Designing a minibinder against an Actinomycetes zinc-finger transcription factor

The target was a zinc-finger transcription factor from Actinomycetes, or possibly one domain of it.

Target sequence: MMWLVECPLWDQGLVRPLLTEAGDIVLMCDSCTTVWCGPDDVESESYSQPAGPDWDTGCGSHVKPGTTKWADMDDVRKAGWGELEWHAG

Starting binder sequence: SRRARRKRFLLEQKDVLRRQYEDLEEYFEENGIDIDDEDVDGDDSEQFLIFLLKKTANILEKIEELEQQ

The two are predicted to dock like this:
Amino acid sequence: MMWLVECPLWDQGLVRPLLTEAGDIVLMCDSCTTVWCGPDDVESESYSQPAGPDWDTGCGSHVKPGTTKWADMDDVRKAGWGELEWHAG
Amino acid sequence: SRRARRKRFLLEQKDVLRRQYEDLEEYFEENGIDIDDEDVDGDDSEQFLIFLLKKTANILEKIEELEQQ
């Protein structure tokens, strides 16, 4: 599984790419579940905590249960983020 | 400080995280997903949801511990 940076909000959390049903990539901390719309937003206060009924990220994407999964390298490349410094773990 | 901001953020998110956990638990019940069965035969979306539910529960437990200090 891949991650971009340590979560700025939760000790020991890792910010990982998440593939939505619509094919968009968002970033989610694997520990506090905070979502950012893109890599430039992670160190900002521009984030959300999605919850039902729509699981809206505030980015135009929805992370609905049953349709969302962790993204792999092919997914992030399709989104144009293949050049970022991804880490394994 | 950054540490104080993190603690404030976590405490402010407690109600949202609790709602997130409850919504996931209802989804699992409605779809017959066994939370305690980490069977990898489920599709990638179910594996993500099981992971998310467990992480959210751990965070909520830690937040409640911080509140009791």

All structures and effects on binding here were computed rather than measured, and are at best plausible estimates.

1. L10Q+S45A was predicted to leave binding about the same, and the starting design remained the current lead. The changes put a polar side chain in the binder's first helix and removed a hydroxyl from its loop. Neither design could be placed reliably on the target, so there were no contacts to interpret.

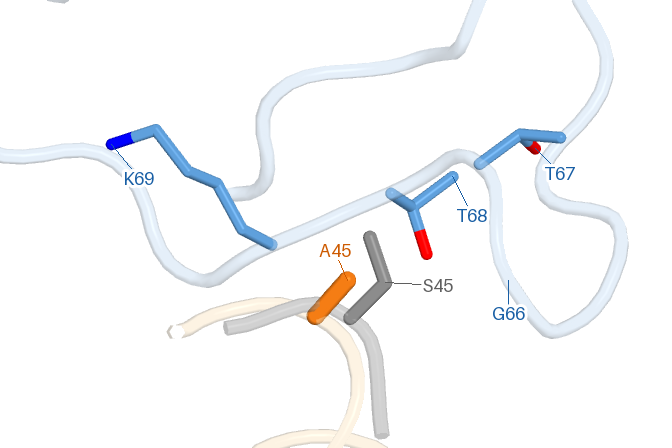
S45A near target Gly66, Thr67, Thr68 and Lys69, with the old side chain in gray, the new one in orange and target residues in blue. These views use one predicted model apiece and draw its polar contacts as dashes; the text counts only contacts that most of the models share.

2. F48D+I59V was expected to give a weaker binder and was dropped. Both changes took hydrophobic bulk from the second helix, and one added a negative charge. With the binding mode still uncertain, contacts could not explain the loss.

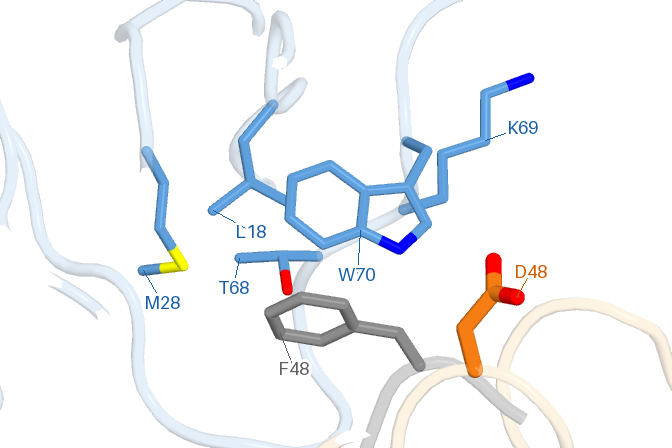
F48D with target Leu18, Met28, Thr68, Lys69 and Trp70.

3. R2F was predicted to improve binding and became the current lead. The binder now had a defined placement, with Phe2, at the start of its first helix, lying against target Pro8, Leu9, Trp10 and Asp11. An aromatic ring plausibly suited this largely nonpolar stretch, although there were no reliable arginine contacts to compare.

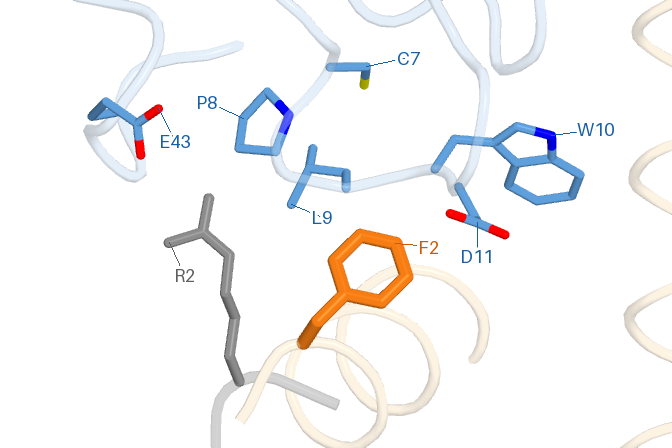
R2F beside the target stretch from Cys7 to Asp11.

4. L49F+I59M boosted predicted binding, and both changes were carried forward. In the second helix, Leu49 had reached only target Pro65, whereas Phe49 also covered Trp55, Val63 and Lys64. Met59 sat against target Trp10 and Cys32, as isoleucine had. Elsewhere, binder Ser45 gained a hydrogen bond to the target backbone at Thr68, while binder Gln20 lost its bond at Pro50. The ring's broader packing seemed the likelier benefit, but the changes were not tested separately.

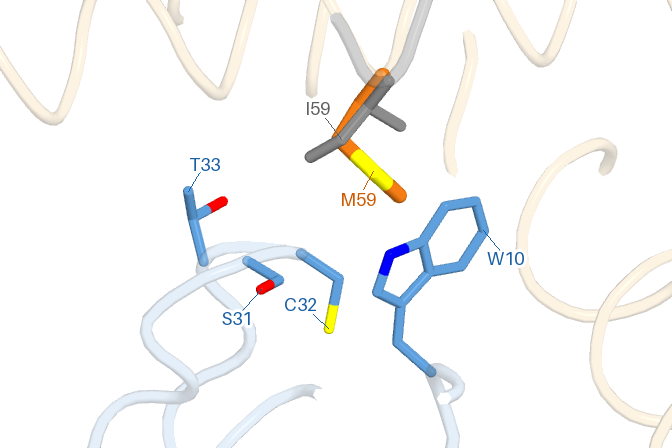
I59M with target Trp10, Ser31, Cys32 and Thr33.

5. F2Y+F48Y was predicted to impair binding severely and was discarded. Binder residue 2 mattered little to the interface by now: phenylalanine grazed target Pro8, and tyrosine grazed Asp11. In the second helix, Tyr48 kept the contacts of Phe48 with target Leu18, Met28 and Trp70 but lost Thr68 and Lys69, and binder Phe49 slipped off target Val63. A hydroxyl may have been costly to bury in this hydrophobic patch.

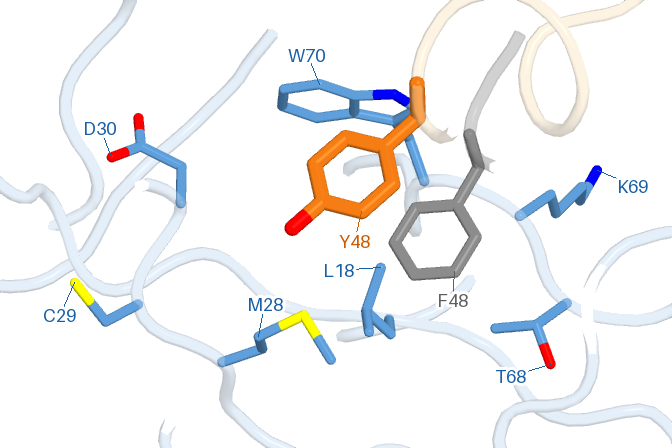
F48Y among target Leu18, Met28, Thr68, Lys69 and Trp70.

6. With Y27L+S45N, the design was expected to be a weaker binder, so the current lead stood. Leu27 in the first helix still met target Pro65. In the loop, Asn45 retained serine's hydrogen bonds to the target backbone at Gly66 and Thr68, and also bonded to the Lys64 backbone and touched Pro65. These richer contacts did not account for the decline.

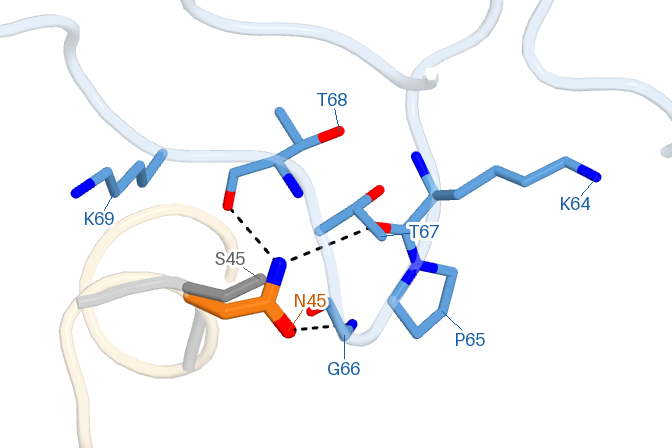
S45N along the target loop from Lys64 to Lys69.

7. V16N+S45P was predicted to boost binding and gave the new current lead. In the first helix, Asn16 largely gave up valine's contact with target Gln49. Pro45 traded serine's hydrogen bonds for a main-chain bond with target Gly66 and rested against Gly66, Thr67 and Lys69. Binder Gly42 also paired backbone to backbone with target Trp70, and binder Gln20 regained its bond to Pro50. Proline may have held the loop in a suitable shape, though its effect was not isolated.

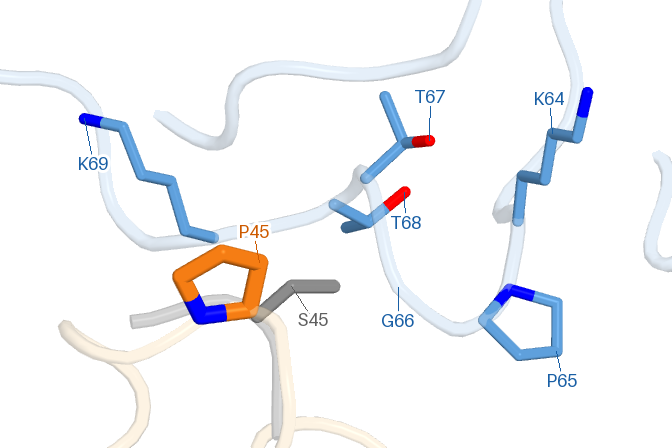
S45P along the target loop from Lys64 to Lys69.

8. F9Y+D23P sharply diminished predicted binding and was rejected. Tyr9 kept phenylalanine's contacts with target Leu9 and Cys32, adding Tyr47 and a hydrogen bond to Thr34. Pro23, however, lost aspartate's bond to the target Gly52 backbone and most of its contact with Gly52 and Trp55. Proline lacks the amide hydrogen that a helix needs, so distortion of the first helix, which carried both changes, was a reasonable suspicion.

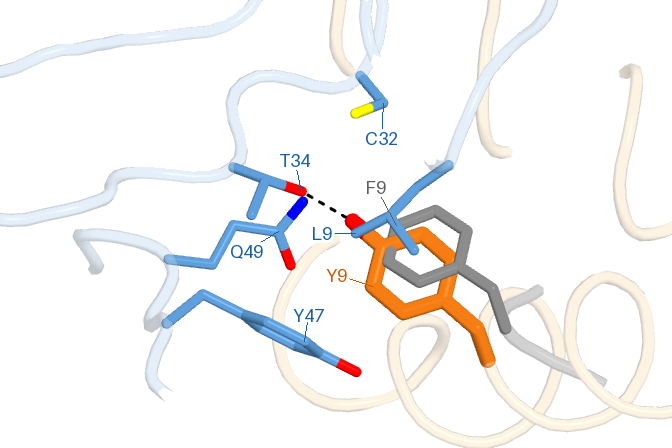
F9Y with target Leu9, Cys32, Thr34 and Tyr47.

9. K55R made no appreciable difference to predicted binding, and lysine was retained. From the second helix, Lys55 had only brushed target Asp30, Ser31 and Thr33, while arginine formed a hydrogen bond with the Asp30 backbone. That bond perhaps only repaid the cost of displacing water and ordering a long side chain.

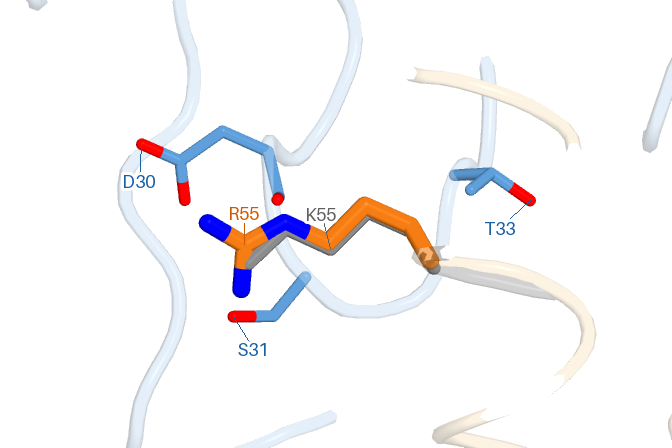
K55R near target Asp30, Ser31 and Thr33.

10. Q20M+L52M was predicted to impair binding and was not kept. Gln20, in the first helix, had hydrogen-bonded to target Thr33 and the Pro50 backbone, whereas methionine merely lay against them. In the second helix, Met52 met target Val63 in place of leucine's partners, Met28 and Thr33. Either loss could have outweighed a new salt bridge between binder Asp41 and target Arg16.

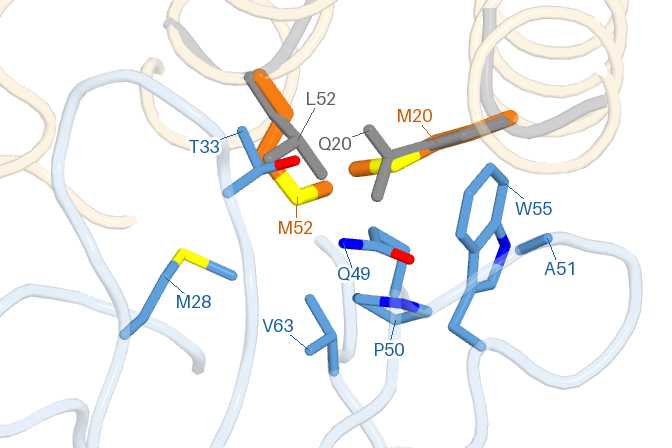
Q20M+L52M with target Met28, Thr33, Pro50 and Val63.

11. G42I was expected to make a weaker binder, and glycine stayed. Isoleucine touched target Met1, but the main-chain bond with target Trp70 disappeared, as did the salt bridge from binder Asp43 to target Arg16. The loop probably relied on a conformation that is easy for glycine and awkward for a beta-branched residue.

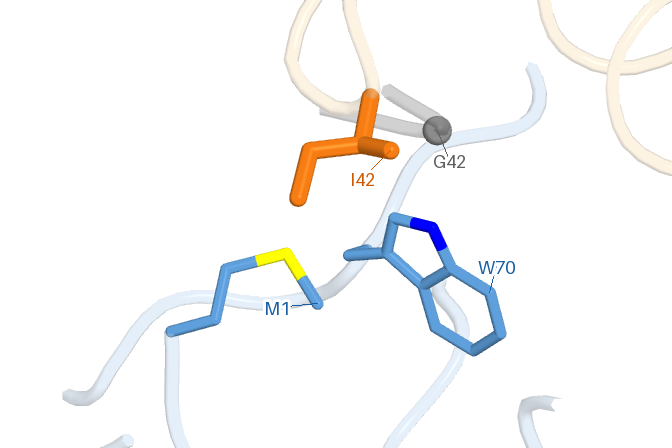
G42I with target Met1 and Trp70.

12. D41F was predicted to diminish binding greatly and was set aside. Asp41 had made only glancing contact with target Arg16 and Trp70, and phenylalanine settled against both, as well as Met1. Yet binder Gly42 and Pro45 lost their main-chain bonds to the target, and Asp43 lost its salt bridge. The ring apparently gained its packing by pulling the rest of the loop out of position.

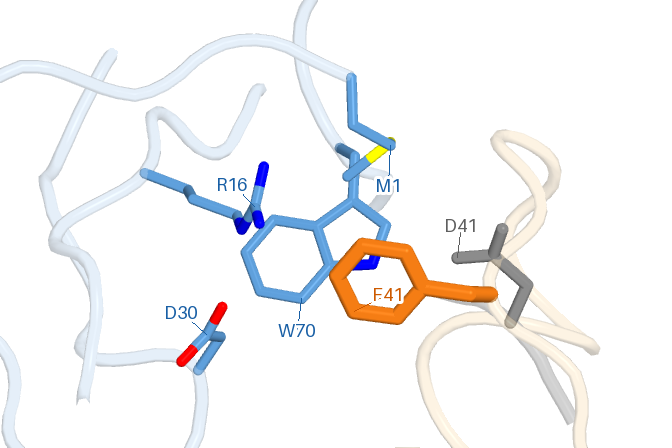
D41F with target Met1, Arg16, Asp30 and Trp70.

13. F9L+Q20I impaired predicted binding, leaving the current lead in place. The smaller leucine at binder position 9 still reached target Leu9 but no longer Cys32. Ile20 replaced glutamine's hydrogen bonds with packing against target Gln49, Pro50 and Ala51. New contacts elsewhere, including a bond from binder Asn16 to target Gln49, seemingly could not compensate.

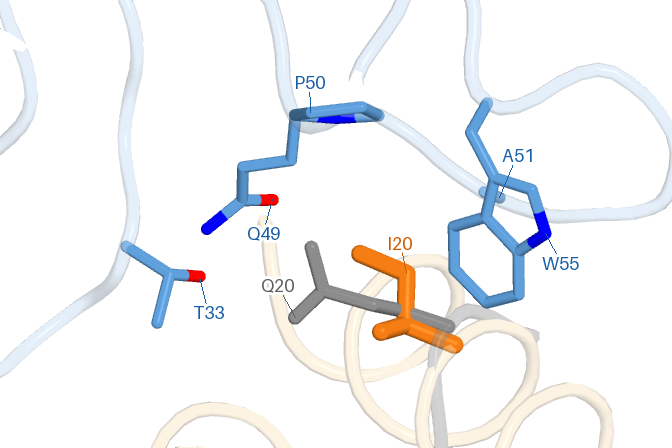
Q20I near target Thr33, Gln49, Pro50 and Ala51.

14. The F9P+R19F variant was expected to be a much weaker binder and was abandoned. Pro9 lost target Cys32 and scarcely reached Leu9. Farther along the first helix, Phe19 lay against target Ala51 and Gly52 but lacked arginine's hydrogen bond to the Gly52 backbone. Binder Pro45 also lost its bond with target Gly66. Besides removing a ring, proline may have destabilized the helix.

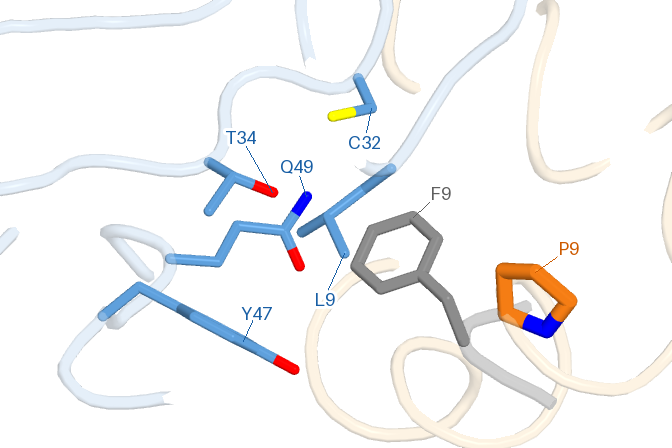
F9P with target Leu9, Cys32, Thr34 and Tyr47.

15. F2R+Q20N was predicted to diminish binding, and the pair was dropped. Phe2 no longer had a persistent partner, while Arg2 bonded to the backbone of target Cys7. Asn20 bonded to the target backbone at Pro50 and Gly52 but missed Thr33, and binder Arg19 and Asp23 lost their respective contacts with Ala51 and Gly52. The shorter amide may have disturbed this polar network.

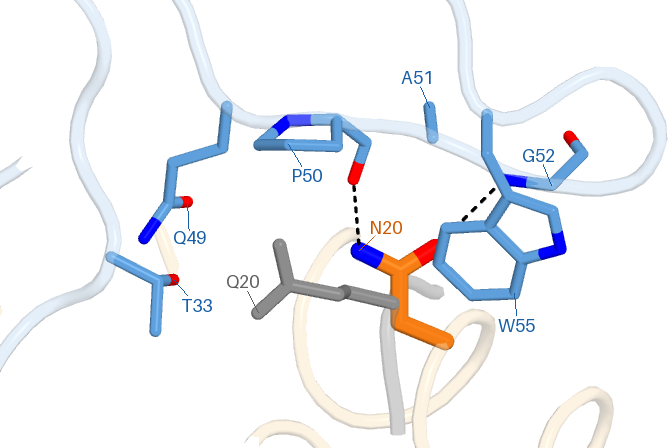
Q20N with target Thr33, Pro50, Gly52 and Trp55.

16. F2R+L17Y was predicted to improve binding and became the current lead. Replacing the disengaged Phe2, Arg2 formed a salt bridge with target Asp11. In the first helix, Tyr17 kept leucine's contact with target Gln49 and also reached Cys32, hydrogen-bonding to its backbone, while binder Met59 lost contact with target Ser31. Since F2R also appeared in the previous trial, the contrast pointed to the accompanying changes, although the salt bridge may have contributed too.

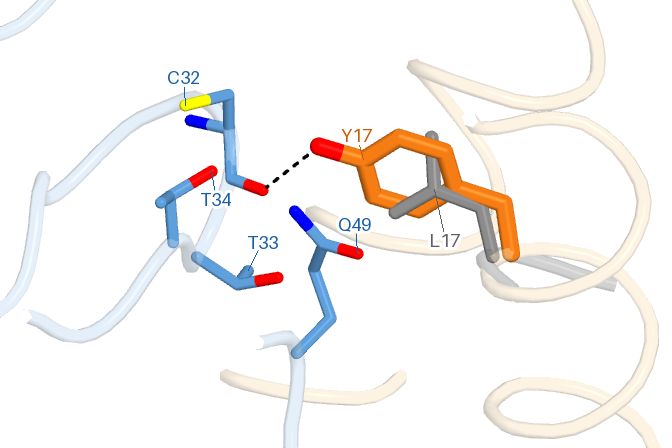
L17Y with target Cys32, Thr33, Thr34 and Gln49.

17. L10W+E46P was expected to produce a far weaker binder and was not adopted. Binder Leu10 had rested on target Trp10, and the larger tryptophan also reached Leu9 and Cys32. However, binder Arg6 lost target Trp10, and binder Phe9 lost Cys32. In the loop, Pro46 gave up glutamate's faint contact with target Gly66, and Gly42 lost its bond with target Trp70. Crowding along the first helix, strain in the loop, or both could have been responsible.

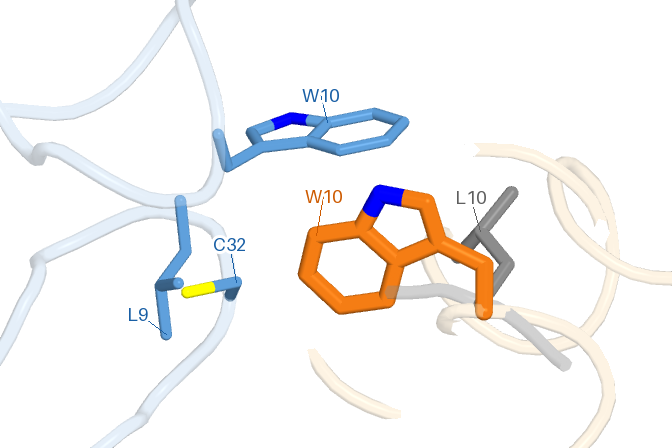
L10W beside target Leu9, Trp10 and Cys32.

The best design came from trial 16 and was expected to be a far stronger binder than the start, with a confidently modelled interface. It carried V16N+L17Y+S45P+L49F+I59M, position 2 having returned to arginine.

Final binder sequence: SRRARRKRFLLEQKDNYRRQYEDLEEYFEENGIDIDDEDVDGDDPEQFFIFLLKKTANMLEKIEELEQQ

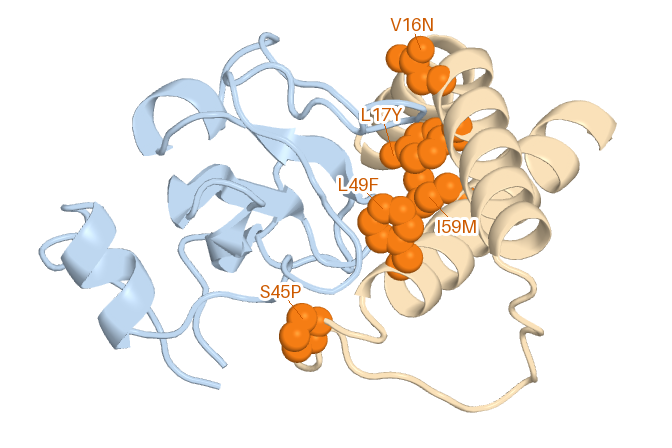
The whole final complex, with the target in pale blue, the binder in pale orange and side chains that differ from the start as orange spheres.

Against this target, the predictions favored a hydrophobic face on the binder's second helix: Phe48 against target Leu18, Met28 and Trp70, Phe49 against Trp55 and Val63 to Pro65, and Leu52 against Met28 and Thr33. Binder Phe9, Leu10 and Met59 covered another nonpolar patch around target Leu9, Trp10 and Cys32, with binder Arg2 and Arg6 complementing the adjacent Asp11.

Farther along the first helix, they favored hydrogen-bonding side chains of suitable reach: Tyr17 for the target Cys32 backbone, Arg19 and Asp23 for the Gly52 backbone, and Gln20 to span Thr33 and Pro50. Every replacement of Gln20 lost the Thr33 bond and fared worse, though each came with another change. The binder loop did best with Gly42 and Pro45 bonded to the target backbone and Asp43 paired with target Arg16.

The predictions argued most directly against bulky hydrophobic residues at binder positions 41 and 42, which were tested alone. Paired changes also cautioned against proline within the first helix, tyrosine at position 48 and tryptophan at position 10. Added contacts tended not to help when they displaced those of neighboring binder residues.